Student: What surface does this antibody Fv cover on its target, a transcriptional regulatory protein from Christensenella?

Target: MGGWVPAIKRRKDGTFMRIMVDNLAVDIDNRTVRRGDEDIRLTAKEYEVLKYLALHKDKIVSRAELLEHVWDCDYDCFSNVVDVYIRFLRAKIDDGHQKKLIKTFRKQGYSLTA

Starting design: VH: QVQLQESGPGLVKPSETLSLTCTVSGFTYEKPFDHWVRQAPGKGLEWLGVIFDGESTYYNTPFTSRLTISVDTSKNQFSLKLSSVTAADTAVYYCARMEQRAFAHWGQGTLVTVSS VL: EIVLTQSPDFQSVTPKEKVTITCRASQSVDDWLHWYQQKPDQSPKLLIKHATTLESGIPSRFSGSGSGTDFTLTINSLEAEDAATYYCQQTEDLRLTFGQGTKLEIK

Co-folded model of the target and the binder:
Amino acid sequence: MGGWVPAIKRRKDGTFMRIMVDNLAVDIDNRTVRRGDEDIRLTAKEYEVLKYLALHKDKIVSRAELLEHVWDCDYDCFSNVVDVYIRFLRAKIDDGHQKKLIKTFRKQGYSLTA
Amino acid sequence: QVQLQESGPGLVKPSETLSLTCTVSGFTYEKPFDHWVRQAPGKGLEWLGVIFDGESTYYNTPFTSRLTISVDTSKNQFSLKLSSVTAADTAVYYCARMEQRAFAHWGQGTLVTVSS
Amino acid sequence: EIVLTQSPDFQSVTPKEKVTITCRASQSVDDWLHWYQQKPDQSPKLLIKHATTLESGIPSRFSGSGSGTDFTLTINSLEAEDAATYYCQQTEDLRLTFGQGTKLEIK
């Protein structure tokens, strides 16, 4: 069997989806993240940012969209909190790896893509 | 190993700007998270803000209008400016470096007194 | 804002005894809770990270437990050098907060 295939659908046993980007695995049902053989421990907010990017993998997600979805923003969304969490995620997922999966598209936003 | 050292004036007049520098020496990770924390005399610790990726910052809510954190990579330094100070800003100021979300490295601290 | 409430505020203790300090978070911080020791006129020193992991170079008489909202720092056999103020800190939320501190004195 080839390995994990990214899927946004239920398995036969009722467990939910797991999303793959290169060797990064985001397990939605268990709220777990691995890169290769390395388990990655995320805070609640880090996980929610990564999940949203994974659900929209290969697409550009704006800072405004991340603020709205992950922070449920109101008047407190004037800070660069998205950029801080992207850097936290890069420290845990990309740093130390040759292939970087979290990409910046200047003036547009961020994407999780191979 | 990483070492941090605060420097700057110990006395600042009310309404002026408090300015401090943290010099970092020893081994550094590629993209560190560097923080400022303060402690008023006899009080607890208060987080002020962070600088990362060379110049990106995030400040604690009460300080967003008065605080500026900056970095000079050529000198391995990052700096704090707190404008419009009052006696309430009298504190020991610490710089700290985060590793794995914990403050693993602290400077020795410097007392800044705001005196009218 | 996540408020961390430590108990007790102050404790006078006898050497060799077991000491327990608690930290309660106003909402879950999972295990993103850290403990620091601060001796008079010194900077804080990291003791325990991620609720339970002893930092390198810290004596094994120190231990941490808990997750979610309730955390405990334990000193199993107090030494005179452990007289200090102890702080918990959460880093689950980006707005970092510390507990108010617990001061230990030796009788």

Tutor: A mostly helical patch, where V81, V84, Y85 and F88 lie among charged residues such as R41, E46 and R87. Target residues carry no prefix; H: and L: mark the binder's heavy and light chains, each numbered sequentially. Every structure and every shift in binding here is computed, with no measurement to confirm it. Each variant is compared with the best design so far, called the reference.

Student: What happens with H:K31Y in CDR-H1 and H:Y58L in CDR-H2?

Tutor: Predicted affinity falls sharply. In the reference, H:K31 rests against R87 and makes a backbone hydrogen bond to it, while H:Y58 covers V81 and V84. Leucine may replace that broad ring poorly, but the variant has no reliable pose, and either change could be responsible.

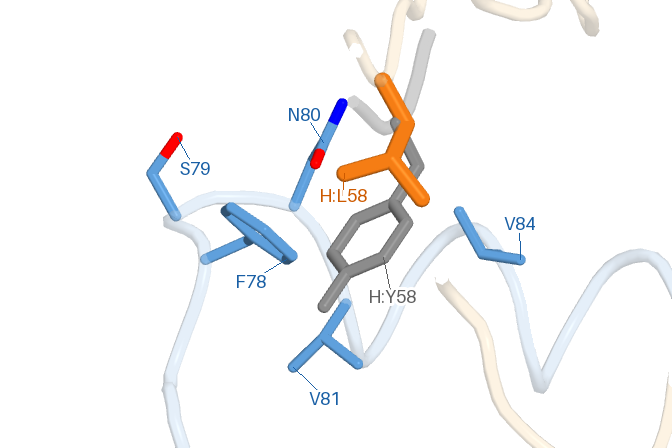
H:Y58L near N80, V81 and V84, with the old side chain gray, the new one orange and target residues blue. These views use one predicted model apiece and draw its polar contacts as dashes; the text goes by what most predictions agree on, which may be fewer bonds.

Student: And H:R101K, in CDR-H3?

Tutor: It is strongly disfavored by the calculation. The arginine forms a salt bridge with E46 and leans on F88. Lysine keeps the charge but lacks the flat guanidinium group, which may matter in this background; the modelled complex is too uncertain to tell.

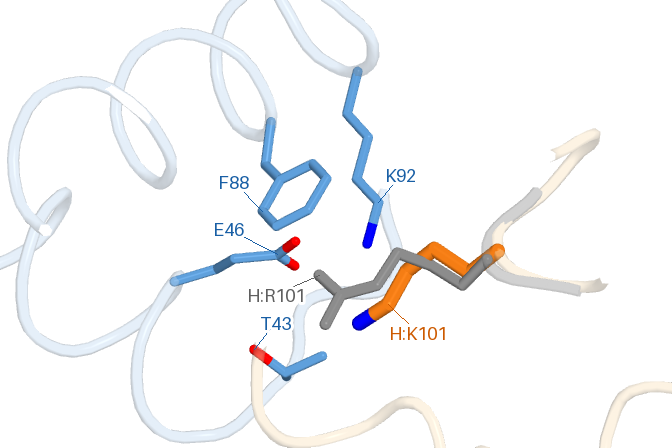
H:R101K laid onto the reference pose, beside E46, F88 and K92.

Student: What about its neighbor, with H:Q100D?

Tutor: Predicted binding is improved, and this becomes the reference. Neither glutamine nor aspartate touches the target steadily, so direct contacts do not explain the gain.

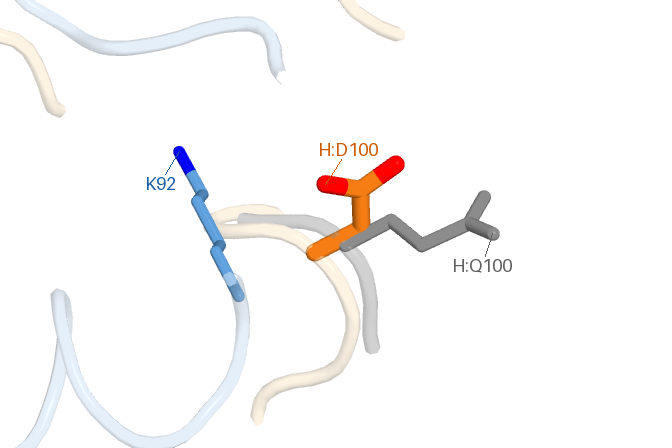
H:Q100D with target K92.

Student: How does L:D31Q in CDR-L1 fare?

Tutor: Predicted binding is essentially unchanged, so the aspartate stays. Its salt bridge with R41 becomes a hydrogen bond from glutamine, and H:Y58 gains contact with V84. A negative charge seems dispensable here.

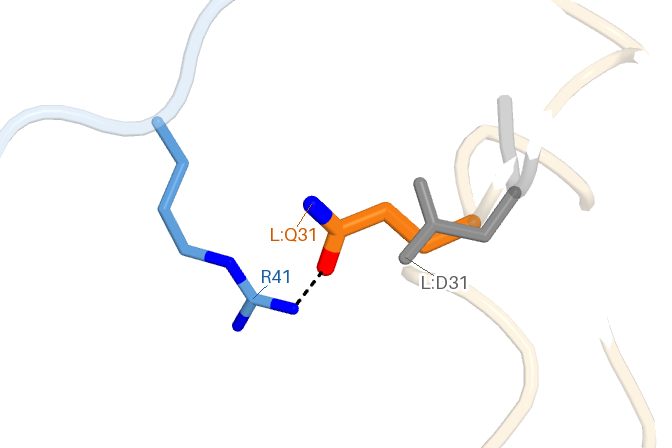
L:D31Q with target R41.

Student: Suppose CDR-H1 takes both H:E30P and H:F33D.

Tutor: That variant comes out far behind in the prediction, without a dependable pose. H:E30 only grazes R87, but H:F33 lies against R87 and F88. Aspartate would put a charge where a ring fits, and proline could distort the loop; their effects cannot be separated.

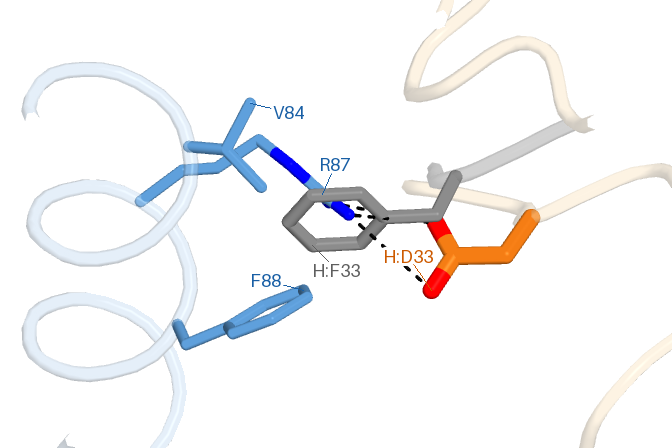
H:F33D beside V84, R87 and F88.

Student: What of H:D53S in CDR-H2 with L:L94P in CDR-L3?

Tutor: Predicted binding is reduced. Serine loses the aspartate's salt bridge and scarcely reaches R87. Proline still meets V84 and Y85, but gives up leucine's contacts with V81 and F88 and the backbone hydrogen bond to Y85, consistent with its missing amide hydrogen. L:E92 also loses its bond to A44. Any of these losses may contribute.

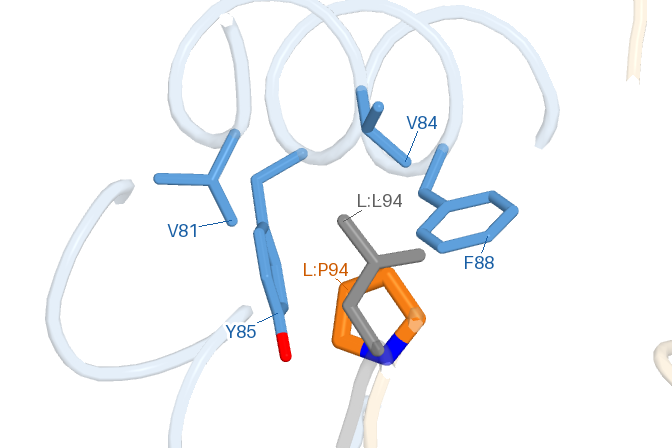
L:L94P among V81, V84, Y85 and F88.

Student: And L:E92F with L:D93S, both in CDR-L3?

Tutor: This is expected to be a much weaker binder. L:E92 sits against T43 and hydrogen-bonds to the backbone of A44, while L:D93 brushes Y85. A phenylalanine side chain cannot make that bond, a possible cause, though the variant cannot be placed reliably.

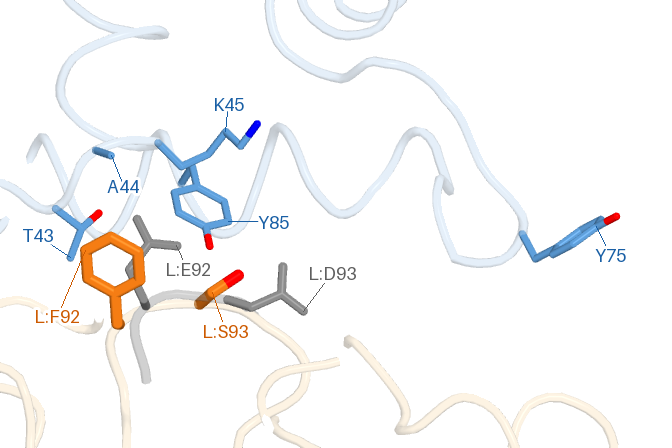
L:E92F and L:D93S near T43, A44, K45 and Y85.

Student: What does H:T57S in CDR-H2 do together with H:R101K?

Tutor: Predicted affinity rises, and both changes carry forward. Serine keeps the backbone hydrogen bond to N80, lysine keeps the contacts with E46 and F88, and H:Y58 picks up V84. Since lysine alone fares badly in the starting design, its effect apparently depends on context, perhaps H:S57 or the adjacent H:D100.

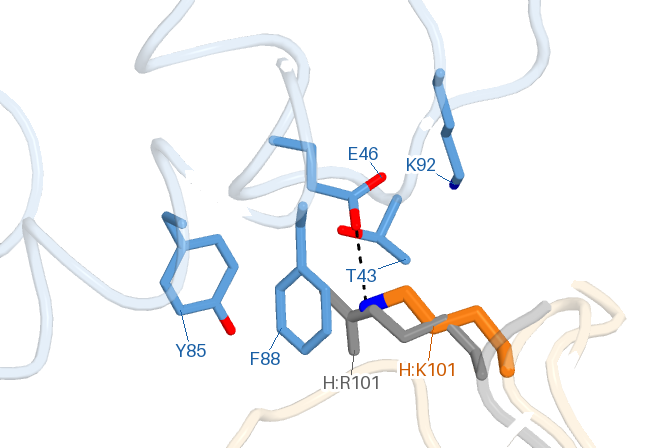
H:R101K beside E46, Y85, F88 and K92.

Student: How about H:E30Y in CDR-H1?

Tutor: It is favored by the calculation and joins the reference. The backbone hydrogen bond to R87 persists, and tyrosine rests on D95, where glutamate brings two negative charges together. Relief of that repulsion plausibly helps. H:F33 also gains contact with A91, and L:D93 a hydrogen bond to Y85.

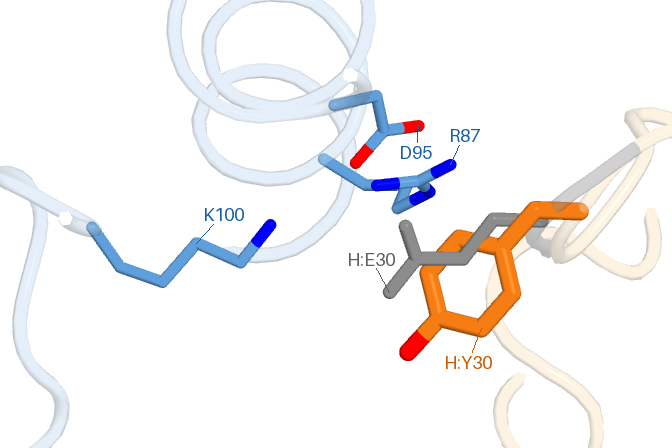
H:E30Y near R87 and D95.

Student: What follows from L:D31T in CDR-L1 and L:R95P in CDR-L3?

Tutor: The pair comes out ahead in the prediction, and both are kept. Threonine gives up the salt bridge and only skims R41, while proline loses arginine's faint touch on Y75. Packing of H:Y30 on D95 and H:K31 on R87 also disappears. These losses do not explain the gain; proline might stiffen the loop, but neither change is isolated.

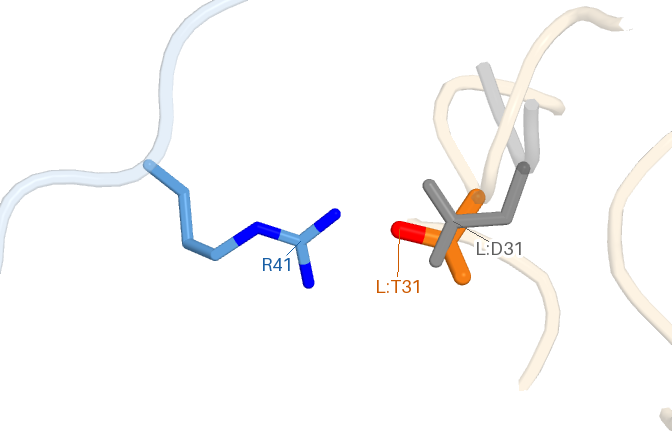
L:D31T with target R41.

Student: And H:D53H with H:Y58T, in CDR-H2?

Tutor: Predicted binding is greatly reduced. Histidine loses the aspartate's marginal contact with R87, and threonine meets V84 in place of tyrosine's N80 and V81. H:F52 comes away from D83 and V84, and H:K31 loses its bond to R87, suggesting that the disturbance spreads beyond the changed residues.

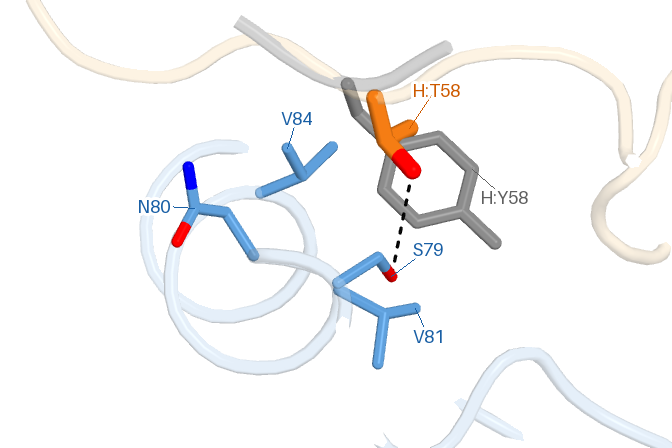
H:Y58T near N80, V81 and V84.

Student: What if H:Y30K accompanies the reversion H:S57T?

Tutor: Predicted affinity falls steeply. Lysine lies against D95 but lacks the backbone hydrogen bond to R87, while threonine retains the one to N80. H:D53 regains its salt bridge with R87, yet H:K101 leaves F88 and its like-charged neighbor K92. Better charge pairing apparently does not compensate for what is lost.

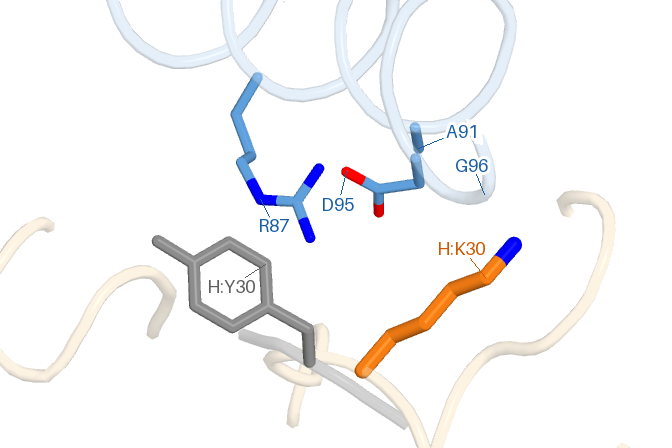
H:Y30K beside R87, A91 and D95.

Student: How do H:Y58Q and H:K101L do together?

Tutor: They are heavily disfavored by the calculation, and no trustworthy pose emerges. Glutamine removes the ring covering N80 and V81. Leucine might still reach F88, but cannot replace lysine's salt bridge with E46. Either loss could matter.

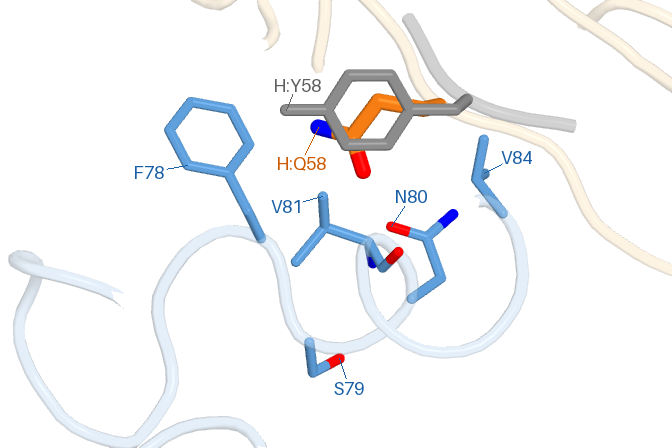
H:Y58Q near N80, V81 and V84.

Student: What about L:E92Y with L:L94K in CDR-L3?

Tutor: A far weaker binder is expected, with its placement unresolved. Tyrosine replaces the glutamate that bonds to A44, and lysine brings a charge to where leucine nestles against V84 and Y85. Burying that charge would probably be costly.

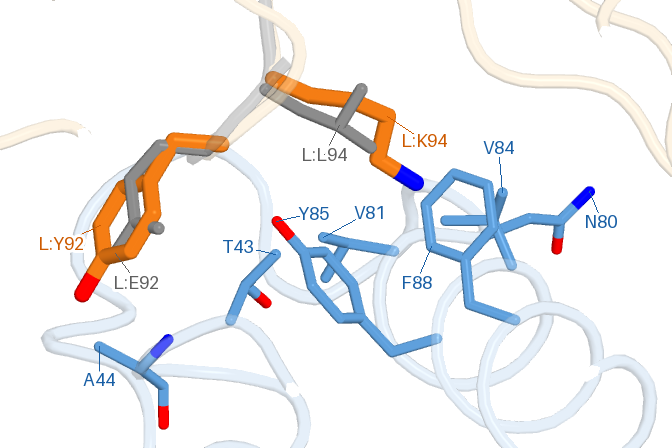
L:L94K and L:E92Y laid onto the reference pose, near T43, A44, V84 and Y85.

Student: And L:T31A with L:L94Q?

Tutor: This variant lands far behind in the prediction, and its contacts are uncertain. L:T31 hardly engages R41, so suspicion falls more on polar glutamine replacing leucine against V84 and Y85, though that is an inference.

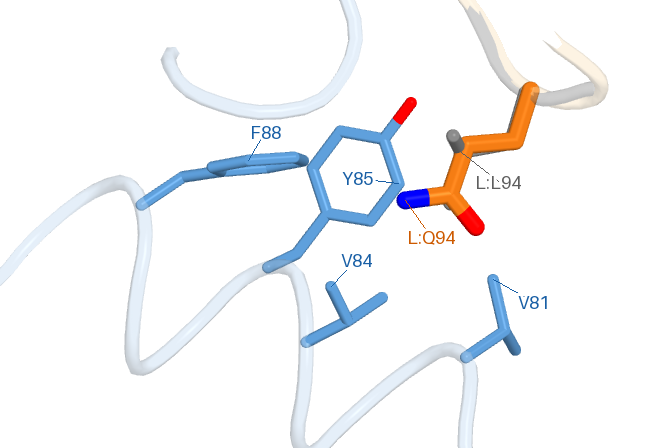
L:L94Q laid onto the reference pose, among V81, V84, Y85 and F88.

Student: Which design is best overall?

Tutor: The one carrying H:E30Y, H:T57S, H:Q100D, H:R101K, L:D31T and L:R95P. Its predicted binding is greatly improved over the start, and its interface is modelled with confidence.

Final design: VH: QVQLQESGPGLVKPSETLSLTCTVSGFTYYKPFDHWVRQAPGKGLEWLGVIFDGESSYYNTPFTSRLTISVDTSKNQFSLKLSSVTAADTAVYYCARMEDKAFAHWGQGTLVTVSS VL: EIVLTQSPDFQSVTPKEKVTITCRASQSVDTWLHWYQQKPDQSPKLLIKHATTLESGIPSRFSGSGSGTDFTLTINSLEAEDAATYYCQQTEDLPLTFGQGTKLEIK

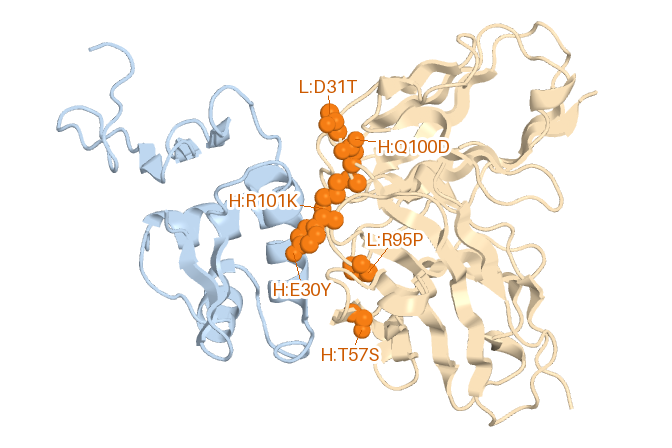
The final complex, with the target pale blue, the binder pale orange and side chains that differ from the start as orange spheres.

Student: So what does this target want from a binder?

Tutor: The predictions favor a nonpolar center: aromatic H:F33 against R87, F88 and A91, H:F52 against D83, V84 and R87, and H:Y58 over N80 and V81, with L:L94 on V84 and Y85 and L:W32 along R41 to T43.

Around it, they favor a positive side chain at H:101 for E46, with lysine depending on context, and acidic residues on the light chain: L:D30 for R41, L:E92 for the A44 backbone and L:D93 for K45. Backbone hydrogen bonds link H:Y30 and H:K31 to R87, and the small H:S57 to N80. Near D95, neutral tyrosine is preferred to glutamate.

They disfavor variants that strip the rings from H:33 or H:58, put proline or polar side chains at L:94, or place aromatics at L:92, although each of those warnings rests on paired changes.